# Nanobody replacements against a *Ligilactobacillus agilis* transposase

The target is a PD-(D/E)XK nuclease family transposase from *Ligilactobacillus agilis*.

Target sequence: MLCTNENGDQFNVELQMVDEHNLAQRSRYYHALITNNMLAAGVDYQALRETWVIFLCAFDYLGLGLASDYFQMLSHYADHHALGDGSHTVVLNAKGNWSEVNDELKGIFS

Starting nanobody, numbered sequentially rather than by an antibody scheme: QVQLVESGGGLVQAGGSLRLSCAASGLTDIPLIMGWFRQAPGKEREFVAAIYYQGGTDYADSVKGRFTISRDNSKNTQYLQMNSLKPEDTAVYYCAALPLSLRRGLRIIAYWGQGTQVTVSS

Here is the predicted structure of the unmutated complex.
């Protein structure tokens, strides 16, 4: 399911019933596909909107016991400072502890 | 204000059936996942069933083939049909929802009902 917010940011919500062990690679593919569609529509690189890939999983993808996890590009050496490329991946585990799911799952605030 | 209200719990004989309902009010965003959890005396809360925005469903192994989750999008209501009930199904059943809010950045907040008691006697 592809959604767009009021700022033009793109959200791809994908249901994952079975762990095919490729979720990270699919995240990379979805981000690239959405970005390519913006470029094909004539959007300049500086005007690229943010891309969010959200996996709704029926399984614990990383085995960490988290109900939700958030991934973005961070500097390895500079205190995890964000690169700011606008690519965001969220993994939700429907069998996890939903009491831990809150609005801290974002790299964006408006 | 989002509220989830469960109904349909009660006392039932083993082998019997119950249908739980969960009505959501004040929910303005698309619920990505709706589901049921249960907590038996002396145990931790456990997953029972989920239904996803696209209509996919998932179940705990202990209830597969006996329980069916469904939803009525026109009423913002989900249902748990519980058949072939066993004493081990005795618990407080909680409905839950995970809506996605896109209006002021990404917000994912879980909402819970107060719970409804299901008791299965032999």

All structures and binding outcomes described here are computed predictions, not measurements.

## A96T

A96T, in the binder's CDR3, is predicted to be neutral relative to the start, which remains the working design. Alanine rests against target W98, whereas the branched threonine finds no stable partner. The pose shifts, and binder L98 and I108 lose target V101 while binder Y52 loses target L56, at no apparent net cost.

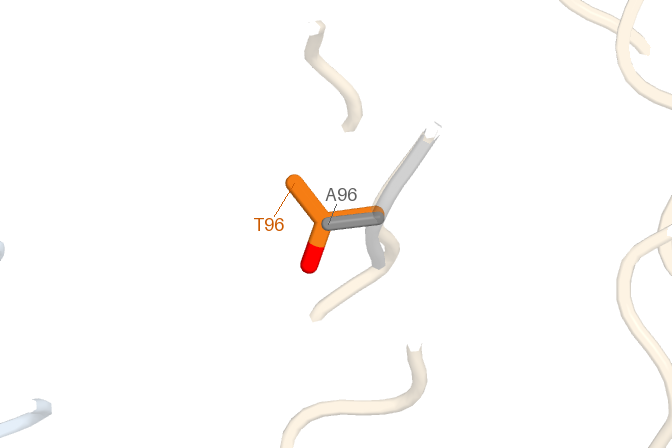
A96T, with the old binder overlaid on the new pose, the old side chain gray and the new one orange; target residues, blue in close-ups, are too distant to appear. These views use one predicted model apiece and draw its polar contacts as dashes; the description keeps to bonds found in a majority of the models.

## L98P/L106F/R107Q

The CDR3 mutant L98P/L106F/R107Q is predicted to bind worse and is dropped. In the working design, L98 lies against target W98 and V101, L106 meets target F11, W52 and I54, and R107 only grazes target D103. The mutant cannot be placed reliably. Proline may distort the loop, or phenylalanine may crowd the site, but their effects cannot be separated.

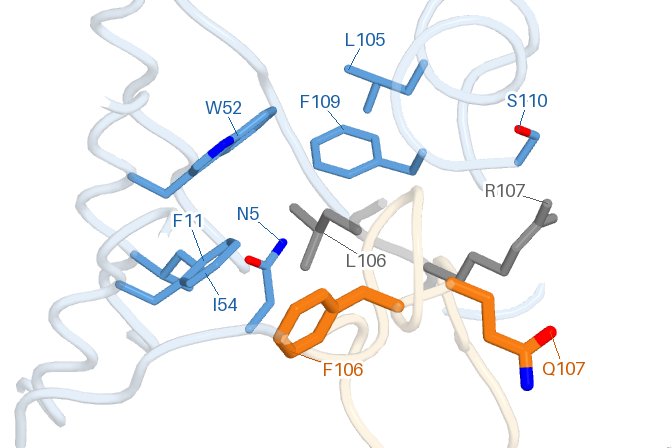
L106F and R107Q, with target residues including F11, W52 and I54.

## L102S

L102S, also in CDR3, is predicted to be deleterious and is not kept. The leucine sits against target N5 and F11, and with serine the binding mode becomes uncertain. A short polar side chain probably cannot cover the phenylalanine ring as leucine does.

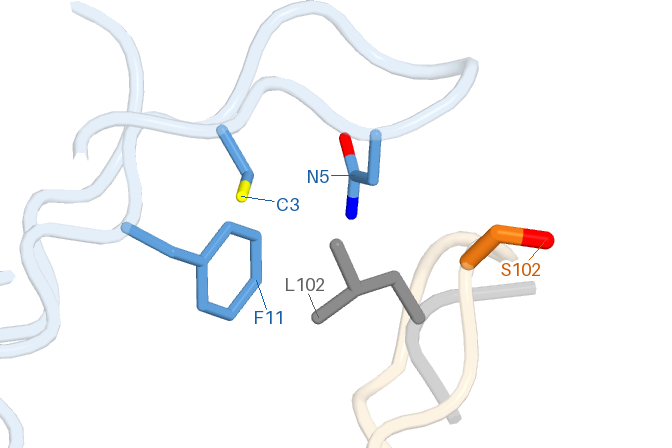
L102S overlaid on the earlier pose, beside target C3, N5 and F11.

## L32S/A97K/L106G

Combining L32S in CDR1 with A97K/L106G in CDR3 is predicted to weaken binding, so the working design stands. Beforehand, binder L32 covers target V13 and L56, A97 brushes target W98, and L106 contacts target F11, W52 and I54. No dependable pose emerges for the mutant. Either the lost leucines or the added charge could be responsible.

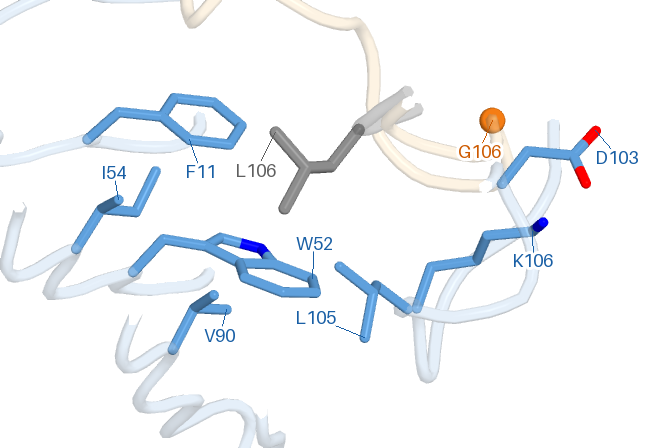
L106G overlaid on the earlier pose, with target residues including F11, W52 and I54.

## G56S

With G56S in CDR2, the nanobody is predicted to bind better, and this becomes the working design. Glycine skims target L15, and serine makes similarly light contact with target L15 and M17. More changes nearby: binder Y53 gains a hydrogen bond to the backbone of target V13 and packing against target L56, which binder Y52 gives up. Binder Q54 also reaches target L15. Serine is less flexible than glycine and may help by settling the loop in a shape that suits its neighbors.

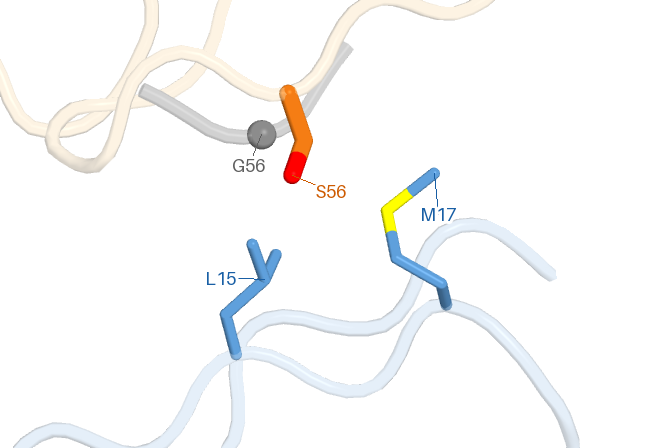
G56S beside target L15 and M17.

## Y52F/R104G/I109N

Y52F/R104G/I109N, spanning CDR2 and CDR3, is predicted to be advantageous, and all three replacements are carried forward. Binder F52 keeps the tyrosine's contacts with target L15, M17 and A94, a nonpolar patch that may have little use for a hydroxyl. Binder G104 lightly meets target E6, where arginine had no lasting contact. Position 109 trades a glancing contact with target N102 for others with target D103 and K106, and binder I108 loses target I54. These small changes do not single out the source of the gain.

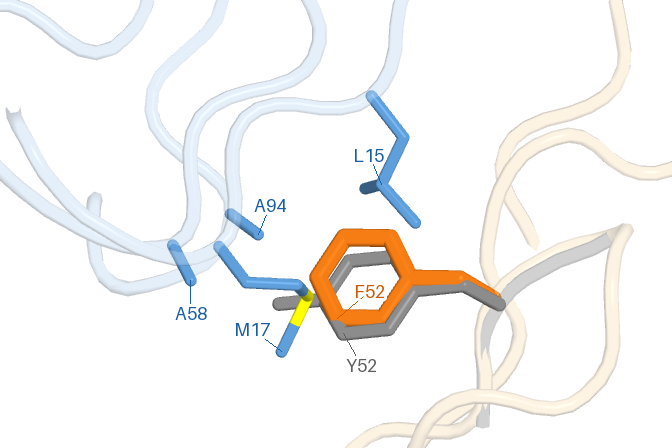
Y52F among target L15, M17, A58 and A94.

## L106G

On this working design, L106G in CDR3 is predicted to be severely damaging and is rejected. The leucine lies against a hydrophobic cluster of target F11, W52, I54 and F109. Glycine has no side chain to cover it, and the mutant has no trustworthy pose, which suggests that this design depends on that packing.

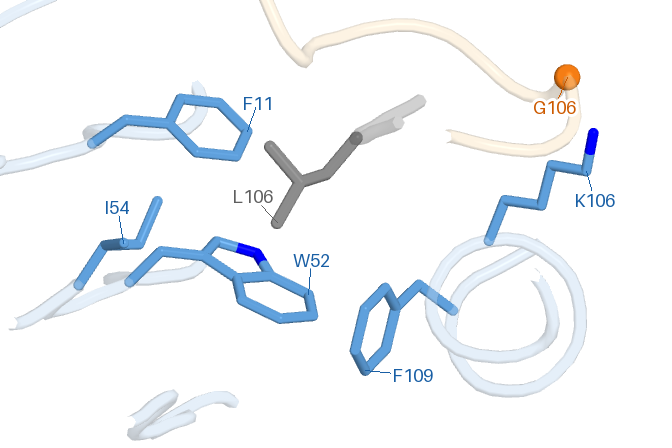
L106G overlaid on the earlier pose, near target F11, W52, I54, K106 and F109.

## S56E

The CDR2 replacement S56E is predicted to be tolerated, with no gain, so serine stays. The longer glutamate lies against target L15 and M17, which serine only skims. The extra packing may be offset by the cost of bringing a charge near nonpolar side chains.

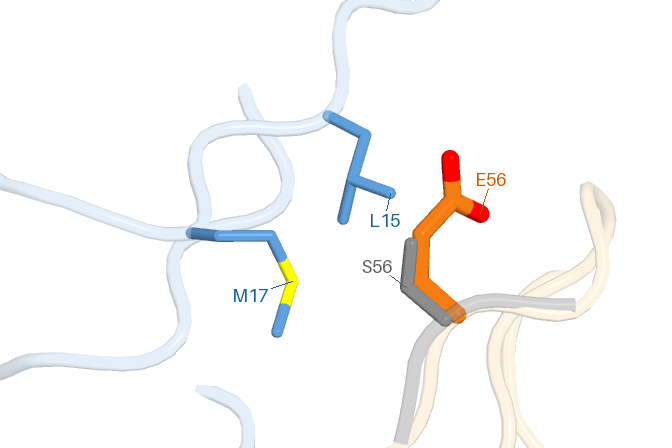
S56E next to target L15 and M17.

## L98I

L98I in CDR3 leaves predicted binding about the same and is not adopted. Both isomers contact target W98, so either aliphatic shape seems acceptable beside the ring. Binder I108 loses target V101 and binder W112 loses its hydrogen bond to target S99, without an evident penalty.

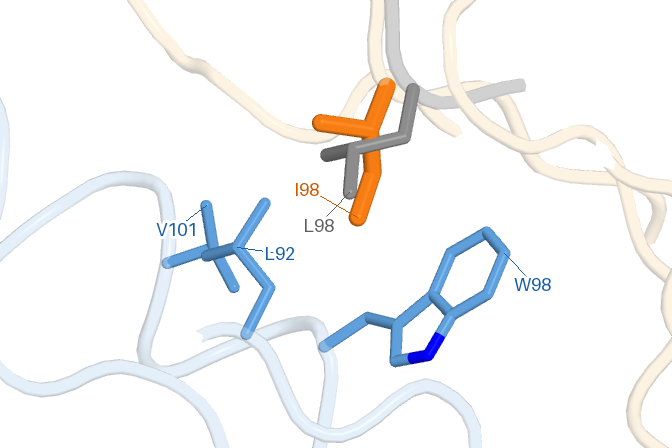
L98I with target L92, W98 and V101.

## Y53R

The CDR2 mutant Y53R is predicted to bind more weakly and is discarded. Tyrosine contacts target M1, V13 and L56 and hydrogen-bonds to the backbone of that valine. Arginine retains only a faint contact with target M1. Its flexible, charged side chain is probably a poor substitute for a ring on these nonpolar strand residues.

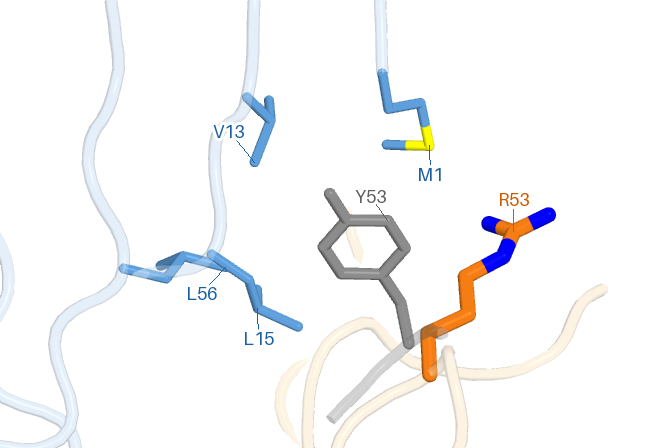
Y53R with target M1, V13, L15 and L56.

## I33W/L102W/A110V

I33W/L102W/A110V, across CDR1 and CDR3, is predicted to be strongly deleterious and is not retained. In the working design, I33 fits against target L56, A94 and W98, L102 against target F11, and A110 against target W98. The mutant's placement is unresolved. Each replacement enlarges a side chain already in contact, so crowding is plausible, though no single one can be blamed.

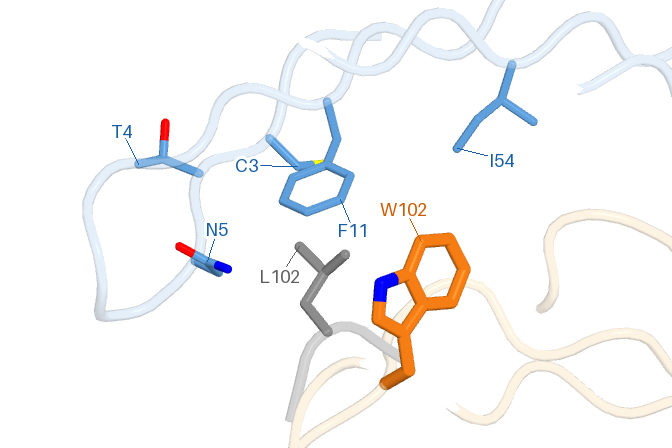
L102W overlaid on the earlier pose, near target C3, T4, N5, F11 and I54.

## A110W

A110W in CDR3 is predicted to be damaging, and alanine stays. Tryptophan keeps the contact with target W98 and adds target V101. However, binder L98 loses target W98, binder I108 loses target V101, and the hydrogen bond from binder W112 to target S99 disappears. The large ring appears to gain its place by displacing its neighbors.

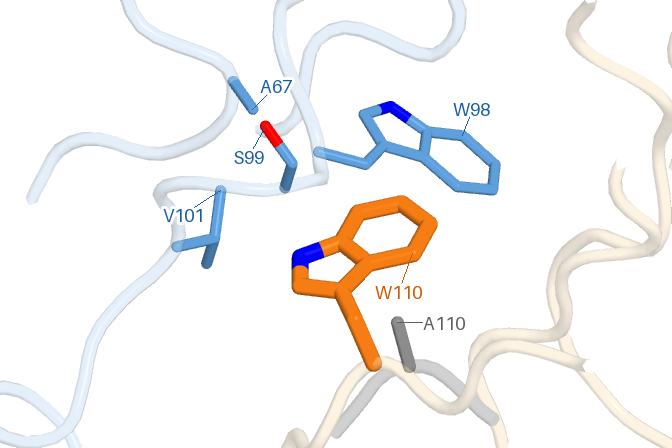
A110W with target A67, W98, S99 and V101.

## Y53N

Y53N in CDR2 is predicted to bind worse than the working design and is set aside. Asparagine preserves neither the tyrosine's packing against target M1, V13 and L56 nor its bond to the target backbone. The amide can form hydrogen bonds but is probably too short to reach. The bond between binder W112 and target S99 is also lost.

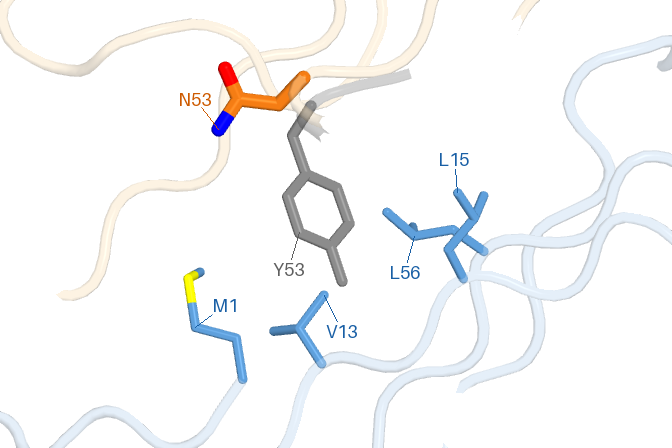
Y53N beside target M1, V13, L15 and L56.

## Y53V

At the same position, Y53V is predicted to be deleterious, so tyrosine is kept. Valine makes no persistent contact with the target, and binder I108 loses target V101. Hydrophobicity alone seems insufficient: the arginine, asparagine and valine mutants together suggest that the site favors tyrosine's combination of reach, flat surface and hydrogen bonding.

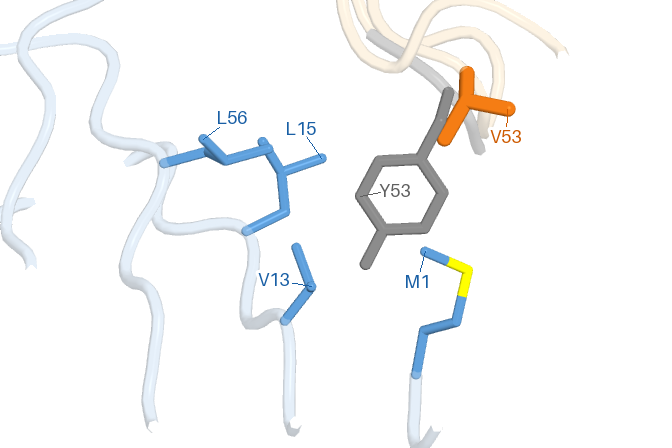
Y53V near target M1, V13, L15 and L56.

## D58V

D58V in CDR2 is predicted to be beneficial and joins the working design. Aspartate contacts target M17 and forms a salt bridge with target K95, while valine instead sits against target A58 and K95. Elsewhere, binder A50 gains target W98, binder L98 gains target V101, and the backbone of binder G104 hydrogen-bonds to target E6. Binder L106 loses target F109, and binder W112 loses its bond to target S99.

A salt bridge must repay the cost of stripping water from its charges, so nonpolar packing along the lysine may be worth more here. The wider adjustments could also contribute.

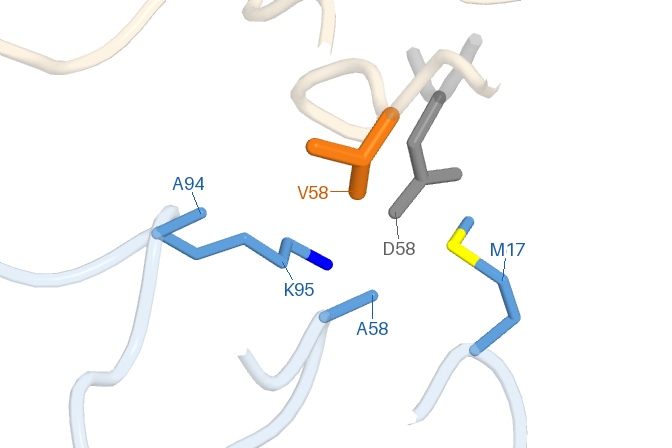
D58V among target M17, A58, A94 and K95.

## L102K

The CDR3 replacement L102K is predicted to be neutral, and the working design keeps leucine. Here leucine contacts target C3 and F11, and its backbone hydrogen-bonds to target N5. Lysine preserves all of this and adds packing against target T4 and N5. Its long hydrocarbon stem can probably stand in for leucine in a way that serine cannot.

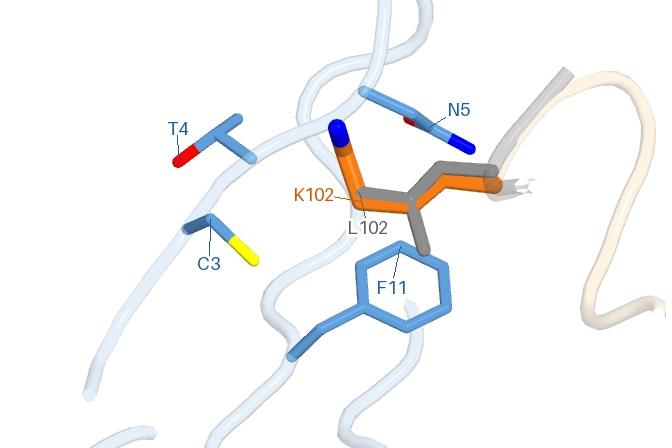
L102K with target C3, T4, N5 and F11.

## L106G in the D58V background

With V58 in place, the CDR3 mutant L106G is predicted to bind far more tightly and becomes the working design. Leucine's packing against target F11, W52 and I54 gives way to marginal glycine contacts with target F11 and F109. Meanwhile, binder L100 gains target F11, binder L102 settles against target N5, and the backbone of binder G104 hydrogen-bonds to that asparagine. Binder I108 loses target V101.

Glycine may let CDR3 rearrange so that another leucine covers the hydrophobic surface. The earlier background, where this replacement is predicted to be severely damaging, differs only at binder position 58. V58 may secure the pose enough for the loop to reorganize, although the contacts do not establish how the two sites are coupled.

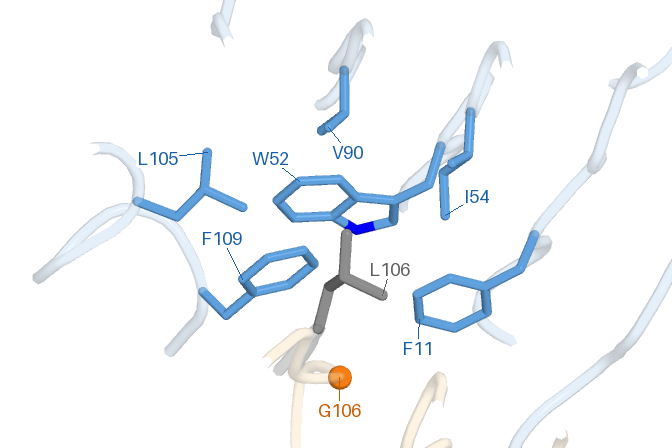
L106G with target F11, W52, I54, V90, L105 and F109.

## F52Y/V58D/A110P

F52Y/V58D/A110P, two CDR2 reversions plus a CDR3 proline, is predicted to bind far worse and is dropped. In the working design, F52 nestles among target L15, M17, L56, C57, A58 and A94, and V58 meets target A58 and K95. Binder A110 touches target W98 and makes a backbone hydrogen bond to target N102. The mutant yields no reliable complex. The reversions return polar groups to a largely nonpolar patch, and proline could disturb the backbone bond, but their separate effects are unknown.

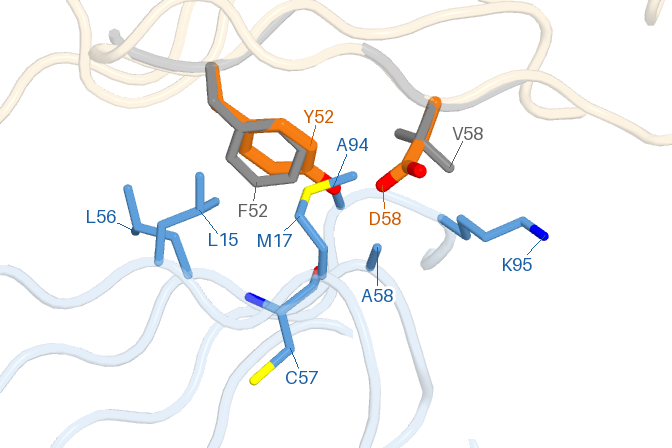
F52Y and V58D overlaid on the earlier pose, with target residues including L15, M17, A58 and K95.

## G105A

G105A in CDR3 is predicted to be damaging and is not kept. Glycine lightly contacts target N5, F11, W52, F109 and S110, and alanine grazes only F11, W52 and F109 of that set. Binder L100 loses target F11, and binder L102 loses its backbone hydrogen bond to target N5. Even a methyl group may be incompatible with the loop shape that supports those interactions.

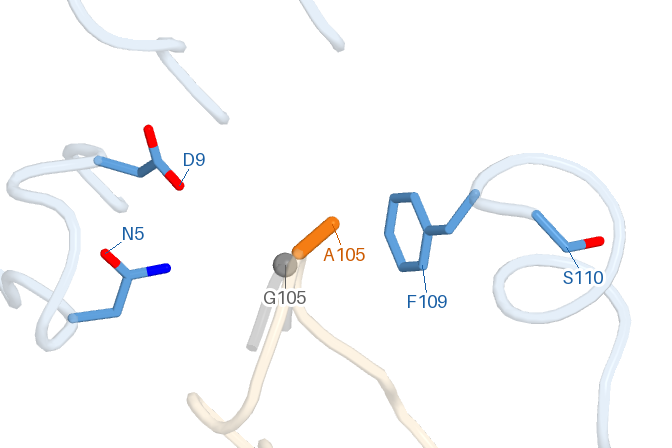
G105A beside target N5, D9, F109 and S110.

## Y52F/G56S/D58V/R104G/L106G/I109N

The best design overall carries these six replacements. It is predicted to bind far better than the start, and its interface is modelled with confidence.

Final sequence: QVQLVESGGGLVQAGGSLRLSCAASGLTDIPLIMGWFRQAPGKEREFVAAIFYQGSTVYADSVKGRFTISRDNSKNTQYLQMNSLKPEDTAVYYCAALPLSLRGGGRINAYWGQGTQVTVSS

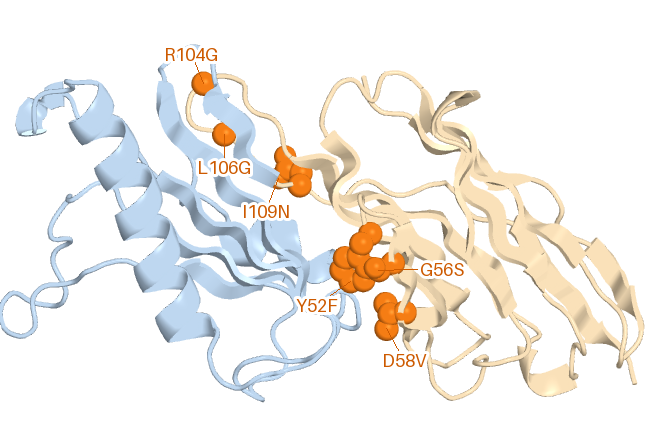
The final complex, with the target pale blue, the binder pale orange and side chains that differ from the start as orange spheres.

## What this target wants from a binder

The predictions favor broad nonpolar coverage of the target's strands and of its helical residue W98. Binder I33, F37, A50, A96, L98, A110 and W112 surround that tryptophan. Threonine at 96 and isoleucine at 98 are tolerated, while alanine is preferred to tryptophan at 110. In CDR1, aliphatic I30 covers target M1 and C3, and L32 covers target V13 and L56.

In CDR2, the predictions favor tyrosine at 53, which both packs and bonds to the backbone of target V13, and valine over aspartate at 58, despite the nearby target K95. An aromatic ring at 52 covers the patch around target L15 and M17. Position 56 does better with serine than glycine and also accepts glutamate.

In CDR3, the favored arrangement has leucine at 100 against target F11, leucine or lysine at 102, and isoleucine at 108 against target I54, L92, L105 and F109. Glycines at 104 to 106 appear to let the backbone hydrogen-bond to target N5.

The predictions argue against replacing binder Y53, shortening 102 to serine, adding a side chain at 105 in the glycine-rich loop, or enlarging several packed residues at once. Glycine at 106 is favored only in the background with V58, so that replacement should not be transferred on its own.